Q: A phenylalanine sits on a strand in the binding site of this target, a pyridoxamine 5'-phosphate oxidase putative domain-containing protein from Eubacteriales.

The target sequence is: MAKMPKEVLDAVANEGVLKCLATINPAGVLNAVVVGTLTALDEETIAFGDLKLGKTKDNLLQTKNFTVTVFTPQMQSYQLKCAFQEFQETGPLAEQFNEAVWSKIKMQIRAVGIGKVEEIYSASLNNPGVKIA

The starting 88-residue minibinder is: GKKSYYEFRNFVAEITRSSPNKITIRFEVTLFDSPDDPKTVYLYLVATRDGNRVNASIYVDGKPLTEDELSDLFAALFAAADAADDDD

In silico complex, binder last:
């Protein structure tokens, strides 16, 4: 596991940051989506809403890993390699995400996806691929 | 000074699988600094295979954008991303 330093945590938790979730299936076929609900629950934990995930959800369940890339309005970018843990369809976190998503876009989530951060890299053009943690 | 006007239009997301090991998503966005001055911005999400894992990067191309413009663009893309279906 890796702990996000403050600058990375702030970027991942910030709603004004562009967030991409990339996955791979067992045959090596890639998929990537923008996931606006993606955030940090703590320094090691990523959460995101499952609104309309298809191939991405299948990949998460099968290969249990994903990559998060975030890009800030300040042109800072980070790449996080994560282990997928589970989807939570009910419970306090699912209720919290569902309320937040409904208030913004009038949609309901199917579940909240949970992942643990394993590795962190700079993905900024000035410093691509530099390991942070 | 800060700009008092801009507008984003034509959020187009195109997915390209250029090889088994690479997927690119391009967002094309038209920005208006004033009603008669359209500019085009491209955002690229690029994923490449790294063994059984994925590397992913984001690139911005076209008109240089300020922090305020980028913040507004990303907020607009949140709404557009709801229409993006990862099944196709």
């Amino acid at each position: 596991m890796a702990k996000m330093p403050k600058e990375v945590l702030d970027a991942v938790a910030n709603e004004g940051v562009l967030k991409c979730l990339a996955t791979i299936n067992p045959a090596g076929v890639l998929n990537a989506v923008v996931v606006g609900t993606l955030t940090a629950l703590d320094e090691e934990t990523i959460a995101f809403g499952d609104l309309k995930l298809g191939k991405t959800k299948d990949n998460l369940l099968q290969t249990k890993n994903f990559t998060v890339t975030v890009f800030t309005p300040q042109m800072q970018s980070y790449q996080l390699k994560c282990a997928f843990q589970e989807f939570q369809e009910t419970g306090p976190l699912a209720e919290q995400f569902n309320e937040a998503v409904w208030s913004k876009i009038k949609m309901q989530i199917r579940a909240v996806g949970i992942g643990k951060v394993e590795e962190i890299y700079s993905a900024s053009l000035n410093n691509p691929g530099v390991k942070i943690a | 000074g800060k700009k008092s006007y801009y507008e984003f239009r034509n959020f187009v997301a195109e997915i390209t699988r250029s090889s088994p090991n690479k997927i690119t998503i391009r967002f094309e966005v038209t920005l208006f600094d004033s009603p008669d001055d359209p500019k085009t911005v491209y955002l690229y999400l690029v994923a490449t295979r790294d063994g059984n894992r994925v590397n992913a990067s984001i690139y911005v191309d076209g008109k240089p954008l300020t922090e305020d413009e980028l913040s507004d663009l990303f907020a607009a893309l949140f709404a557009a991303a709801d229409a993006a279906d990862d099944d196709d």

How do they meet?

A: That phenylalanine, target F71, touches binder I58, V60 and F74. The binder's fifth strand forms backbone hydrogen bonds with the target, while its helix lies against target loops. All structures and outcomes here are computed predictions, untested by experiment. Each mutant of the binder is compared with the baseline, the best design so far.

Q: Is binding preserved with F to M at position 74?

A: No, predicted binding is reduced. On the helix, F74 spans target G16, V17, L18, F71, T72 and P73. The slimmer methionine keeps only V17 and L18, suggesting that this patch needs a broad ring.

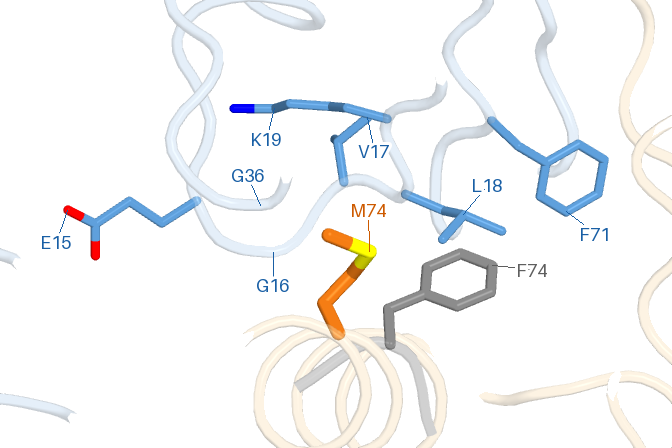
F to M at position 74, old side chain gray and new orange, with target residues including V17, L18 and F71 in blue. These views use one predicted model apiece and draw its polar contacts as dashes; the text goes by what most predictions agree on, which may be fewer bonds.

Q: What does L to F at position 70 do to binding?

A: It weakens predicted binding. This helix leucine rests against target P73 and M75, whereas phenylalanine reaches only P73. The rigid ring may fit less well.

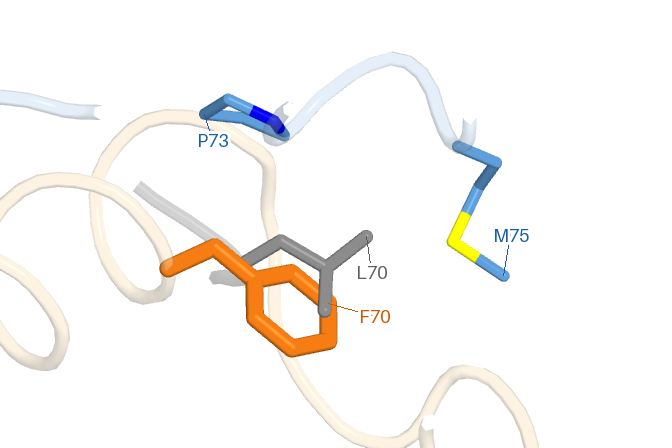
L to F at position 70, with target P73 and M75.

Q: Does N to D at position 55 do anything to binding?

A: Not really, it's predicted to be neutral. On the fifth strand, a hydrogen bond to target K81 becomes a salt bridge. Either polar partner seems adequate, and N55 stays.

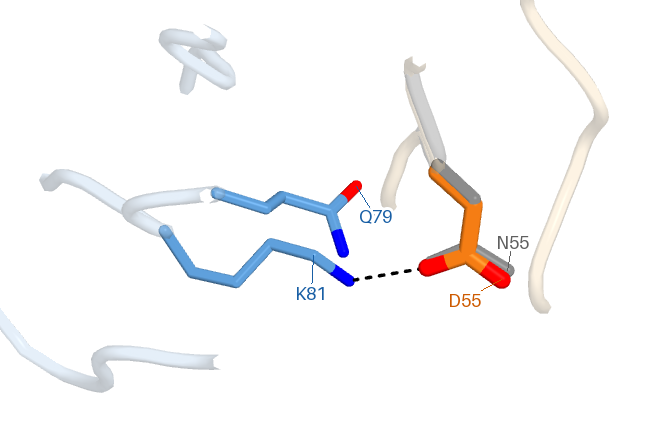
N to D at position 55, with target Q79 and K81.

Q: Pick the word for binding with S to A at position 57: stronger or weaker?

A: Neither; the predictions are about equal. Both residues only graze target T69 from the fifth strand, so the hydroxyl probably contributes little.

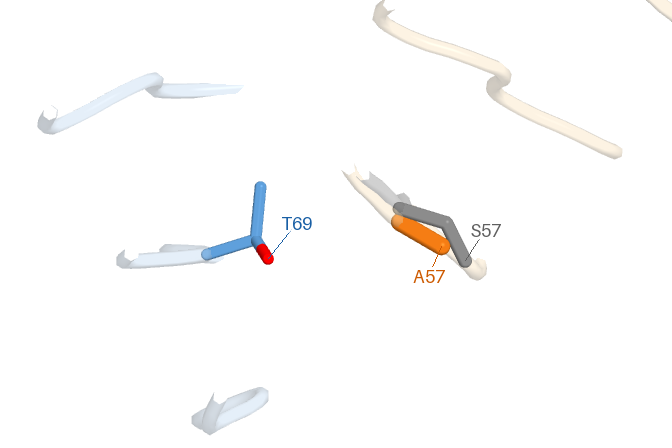
S to A at position 57, with target T69.

Q: Is binding preserved with D to L at position 85?

A: Yes, essentially preserved in the model. This tail residue trades a faint contact with target K52 for hydrophobic packing against V34, without a net gain. The starting design remains the baseline.

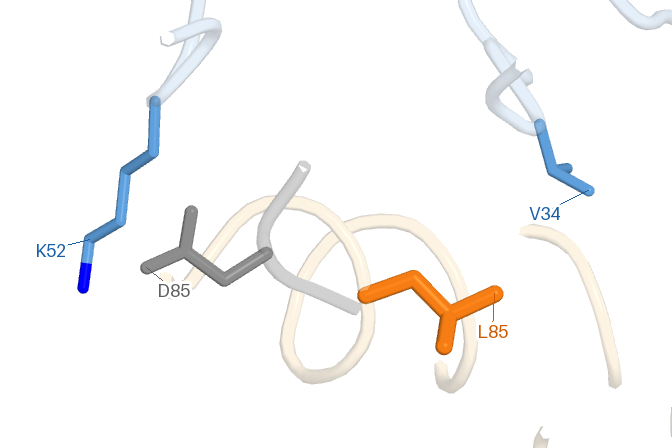
D to L at position 85, with target V34 and K52.

Q: What does A to L at position 56 do?

A: It strengthens predicted binding. Leucine keeps the fifth strand's backbone hydrogen bonds to target T69 and Q79 and adds packing against C20, L21, A22 and T69. It probably fills space that alanine leaves empty. This mutant becomes the baseline.

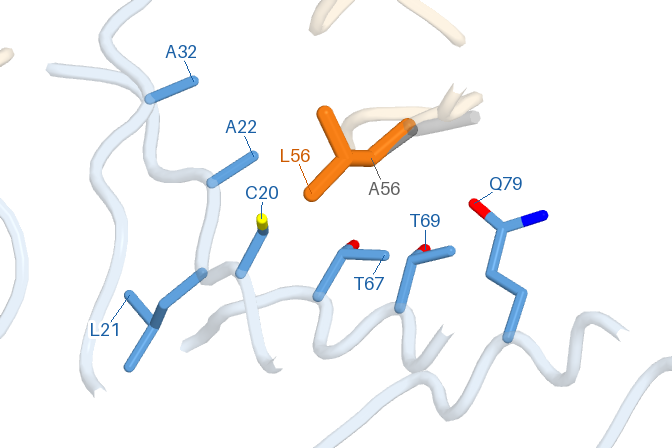
A to L at position 56, with target residues including C20, L21, A22 and T69.

Q: Does F to I at position 74 affect binding at all?

A: Yes, it greatly weakens predicted binding. Isoleucine still touches target G16, V17, L18 and P73 but, like methionine, loses F71. Aromatic packing may matter here, and isoleucine's branching near the backbone may also suit the helix poorly.

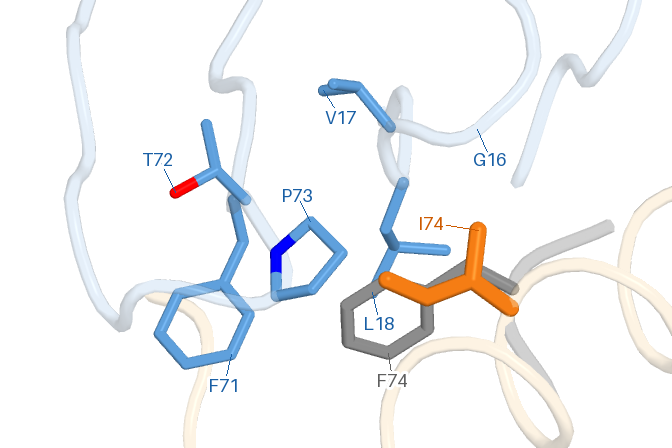
F to I at position 74, with target residues including L18, F71 and P73.

Q: Stronger or weaker with F to L at position 78?

A: Neither; computed binding is about equal. In the baseline, this helix ring meets target G36, T37 and K104. Leucine meets L18 and G36, apparently an even exchange of packing.

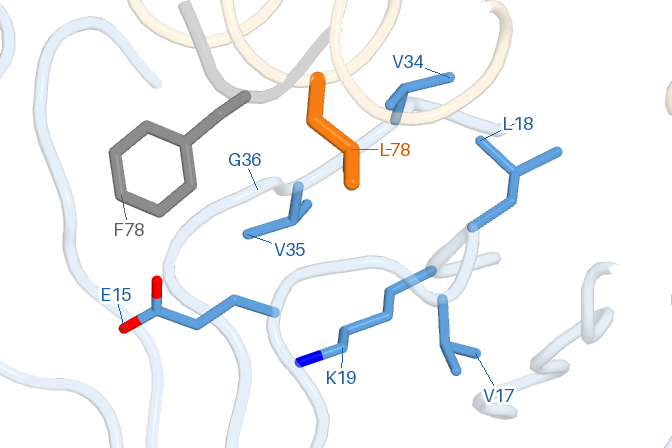
F to L at position 78, with target residues including L18 and G36.

Q: Is binding preserved with A to P at position 84?

A: Yes, it's predicted to hold steady. Neither residue makes lasting contact with the target, and the binder's tail seems to tolerate proline's stiffness.

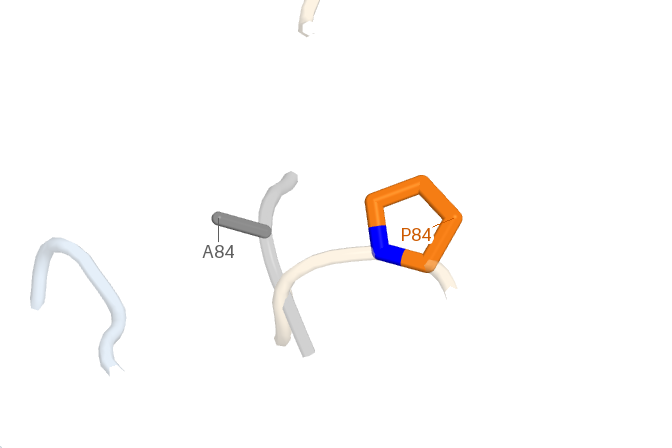
A to P at position 84, with the old binder laid onto the new pose.

Q: What does D to N at position 50 do to binding?

A: It sharply weakens predicted binding. D50, on the fourth strand, only brushes target K81, and asparagine has no stable contact. Nearby, binder R49 shifts from target L30 to G28. Losing the negative charge may matter, but the contacts don't explain so large a drop.

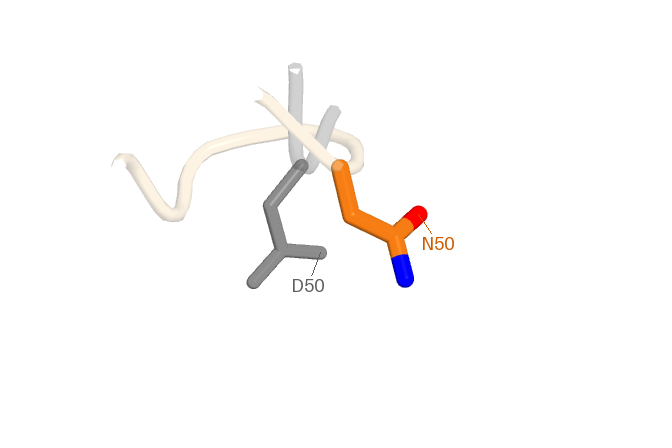
D to N at position 50, with the old binder laid onto the new pose.

Q: Does L to K at position 43 do anything?

A: Yes, predicted binding is far weaker. L43, on the fourth strand, lies against target L18, and with lysine the binder cannot be placed reliably. Burying a charge among hydrophobic side chains is a likely cause.

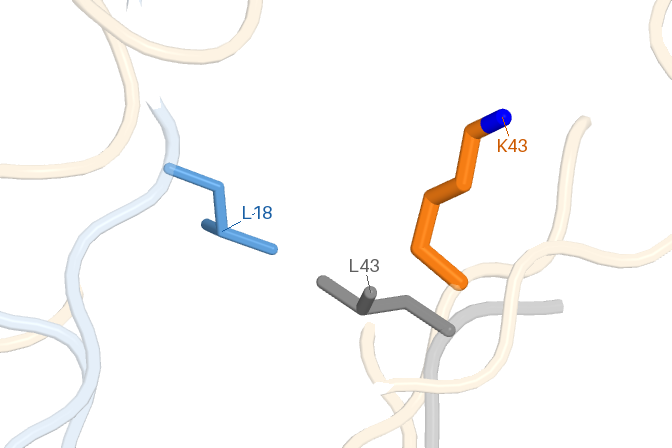
L to K at position 43, with target L18.

Q: Which word fits binding with D to Y at position 50: stronger or weaker?

A: Weaker, by prediction. Tyrosine gives up the slight contact with target K81 and finds no steady replacement, while binder N52 loses its backbone hydrogen bond to target N65. As with asparagine, the missing charge could be responsible.

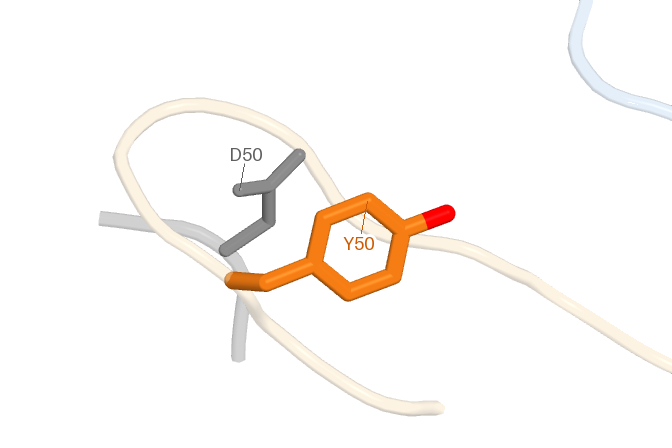
D to Y at position 50, with the old binder laid onto the new pose.

Q: Is binding preserved with I to K at position 58?

A: No, predicted binding is greatly reduced. From the fifth strand, I58 nestles among target L18, C20, T69 and F71. The lysine mutant has no dependable bound arrangement, probably because this largely nonpolar patch cannot offset its charge.

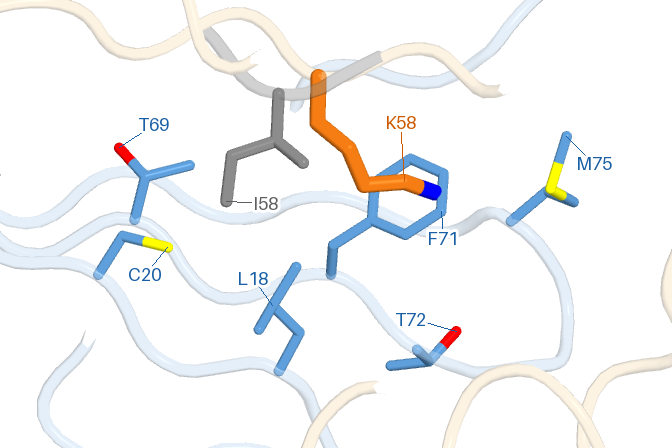
I to K at position 58, laid onto the baseline's pose, with target residues including L18, C20, T69 and F71.

Q: What does N to V at position 52 do?

A: It weakens modelled binding. This loop residue loses its backbone hydrogen bond to target N65. Asparagine readily adopts turn shapes that valine resists, so the mutation may distort the loop.

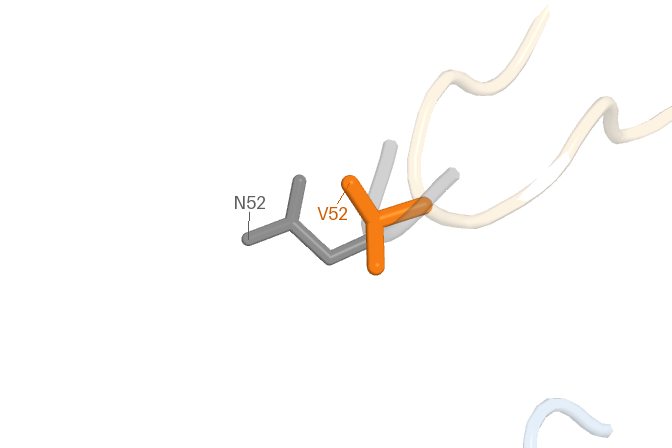
N to V at position 52, with no target residue near enough to draw.

Q: Does N to D at position 52 change binding at all?

A: Not really, the prediction is neutral. Aspartate resembles asparagine in shape and keeps the backbone bond to target N65, supporting the idea that loop geometry matters more than charge here.

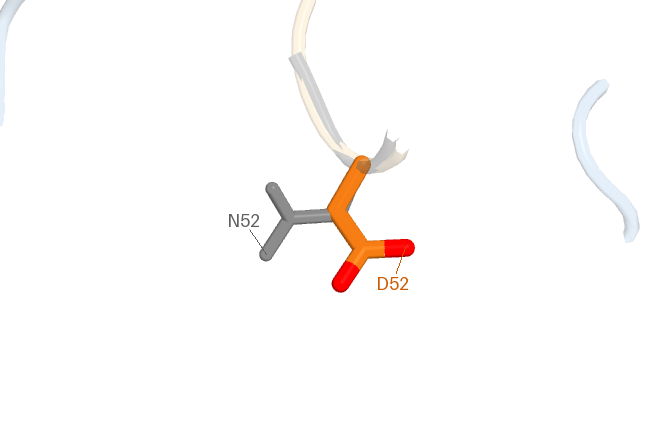
N to D at position 52, with no target residue near enough to draw.

Q: Stronger or weaker with F to Q at position 78?

A: Stronger, by prediction. In place of the ring's contacts with target G36, T37 and K104, glutamine lies against L18, V34 and G36 and hydrogen bonds to the backbone of E15, V17 and K19. Since leucine brings no gain here, those polar bonds probably make the difference. This mutant becomes the baseline.

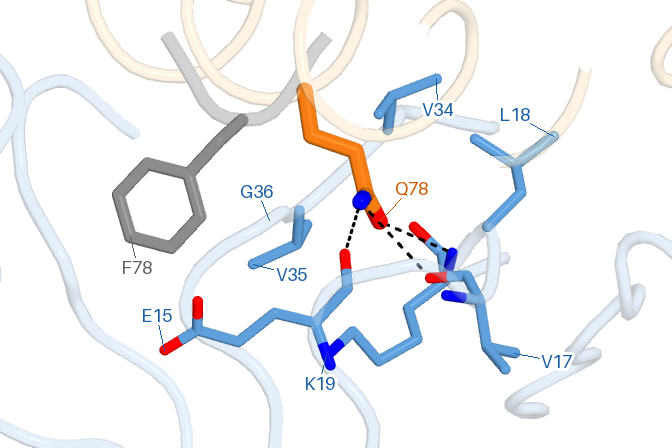
F to Q at position 78, with target residues including E15, V17, L18 and K19.

Q: Is binding preserved with D to E at position 50?

A: Yes, predicted binding is essentially preserved. The longer glutamate turns a glancing contact with target K81 into a salt bridge, while binder N55 switches its hydrogen bond from target K81 to Q79. This fits a preference for negative charge at position 50, and D50 stays.

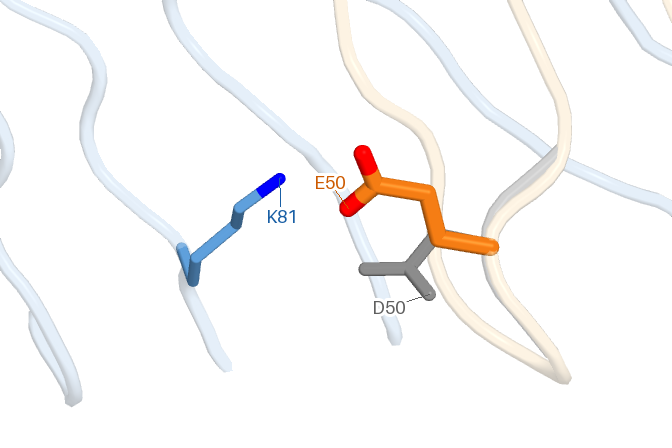
D to E at position 50, with target K81.

Q: Which design comes out best?

A: The one combining A to L at position 56 with F to Q at position 78. It is predicted to bind far better than the start, with a confidently modelled interface.

Its sequence is: GKKSYYEFRNFVAEITRSSPNKITIRFEVTLFDSPDDPKTVYLYLVATRDGNRVNLSIYVDGKPLTEDELSDLFAALQAAADAADDDD

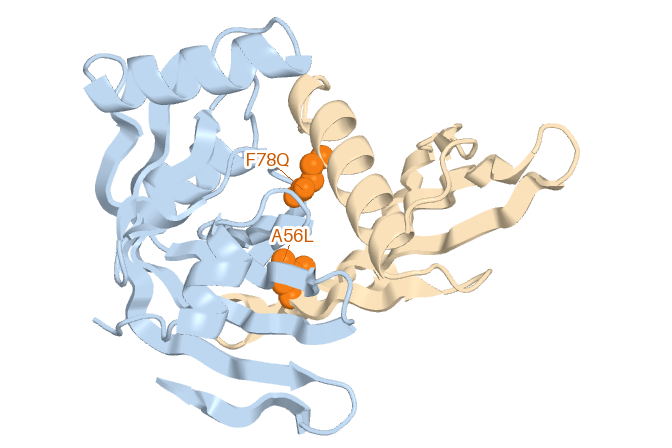
The final complex, target pale blue and binder pale orange, with binder L56 and Q78 as orange spheres.

Q: What does this target want from a binder?

A: The predictions favor a strand held by backbone hydrogen bonds and lined with hydrophobic side chains: binder V54, L56 and I58, with L56 covering target C20 through A22. Around target L18 and F71, they favor nonpolar binder L43 and I58 and an aromatic F74. Elsewhere on the helix, they prefer leucine at 70 and a glutamine at 78 that can bond to the target's backbone. At the edge, they favor an acidic residue at binder position 50, near target K81, and asparagine or aspartate at 52.

They argue against lysine at binder positions 43 and 58, removing the ring at 74 or adding one at 70, neutralizing 50, and placing valine at 52.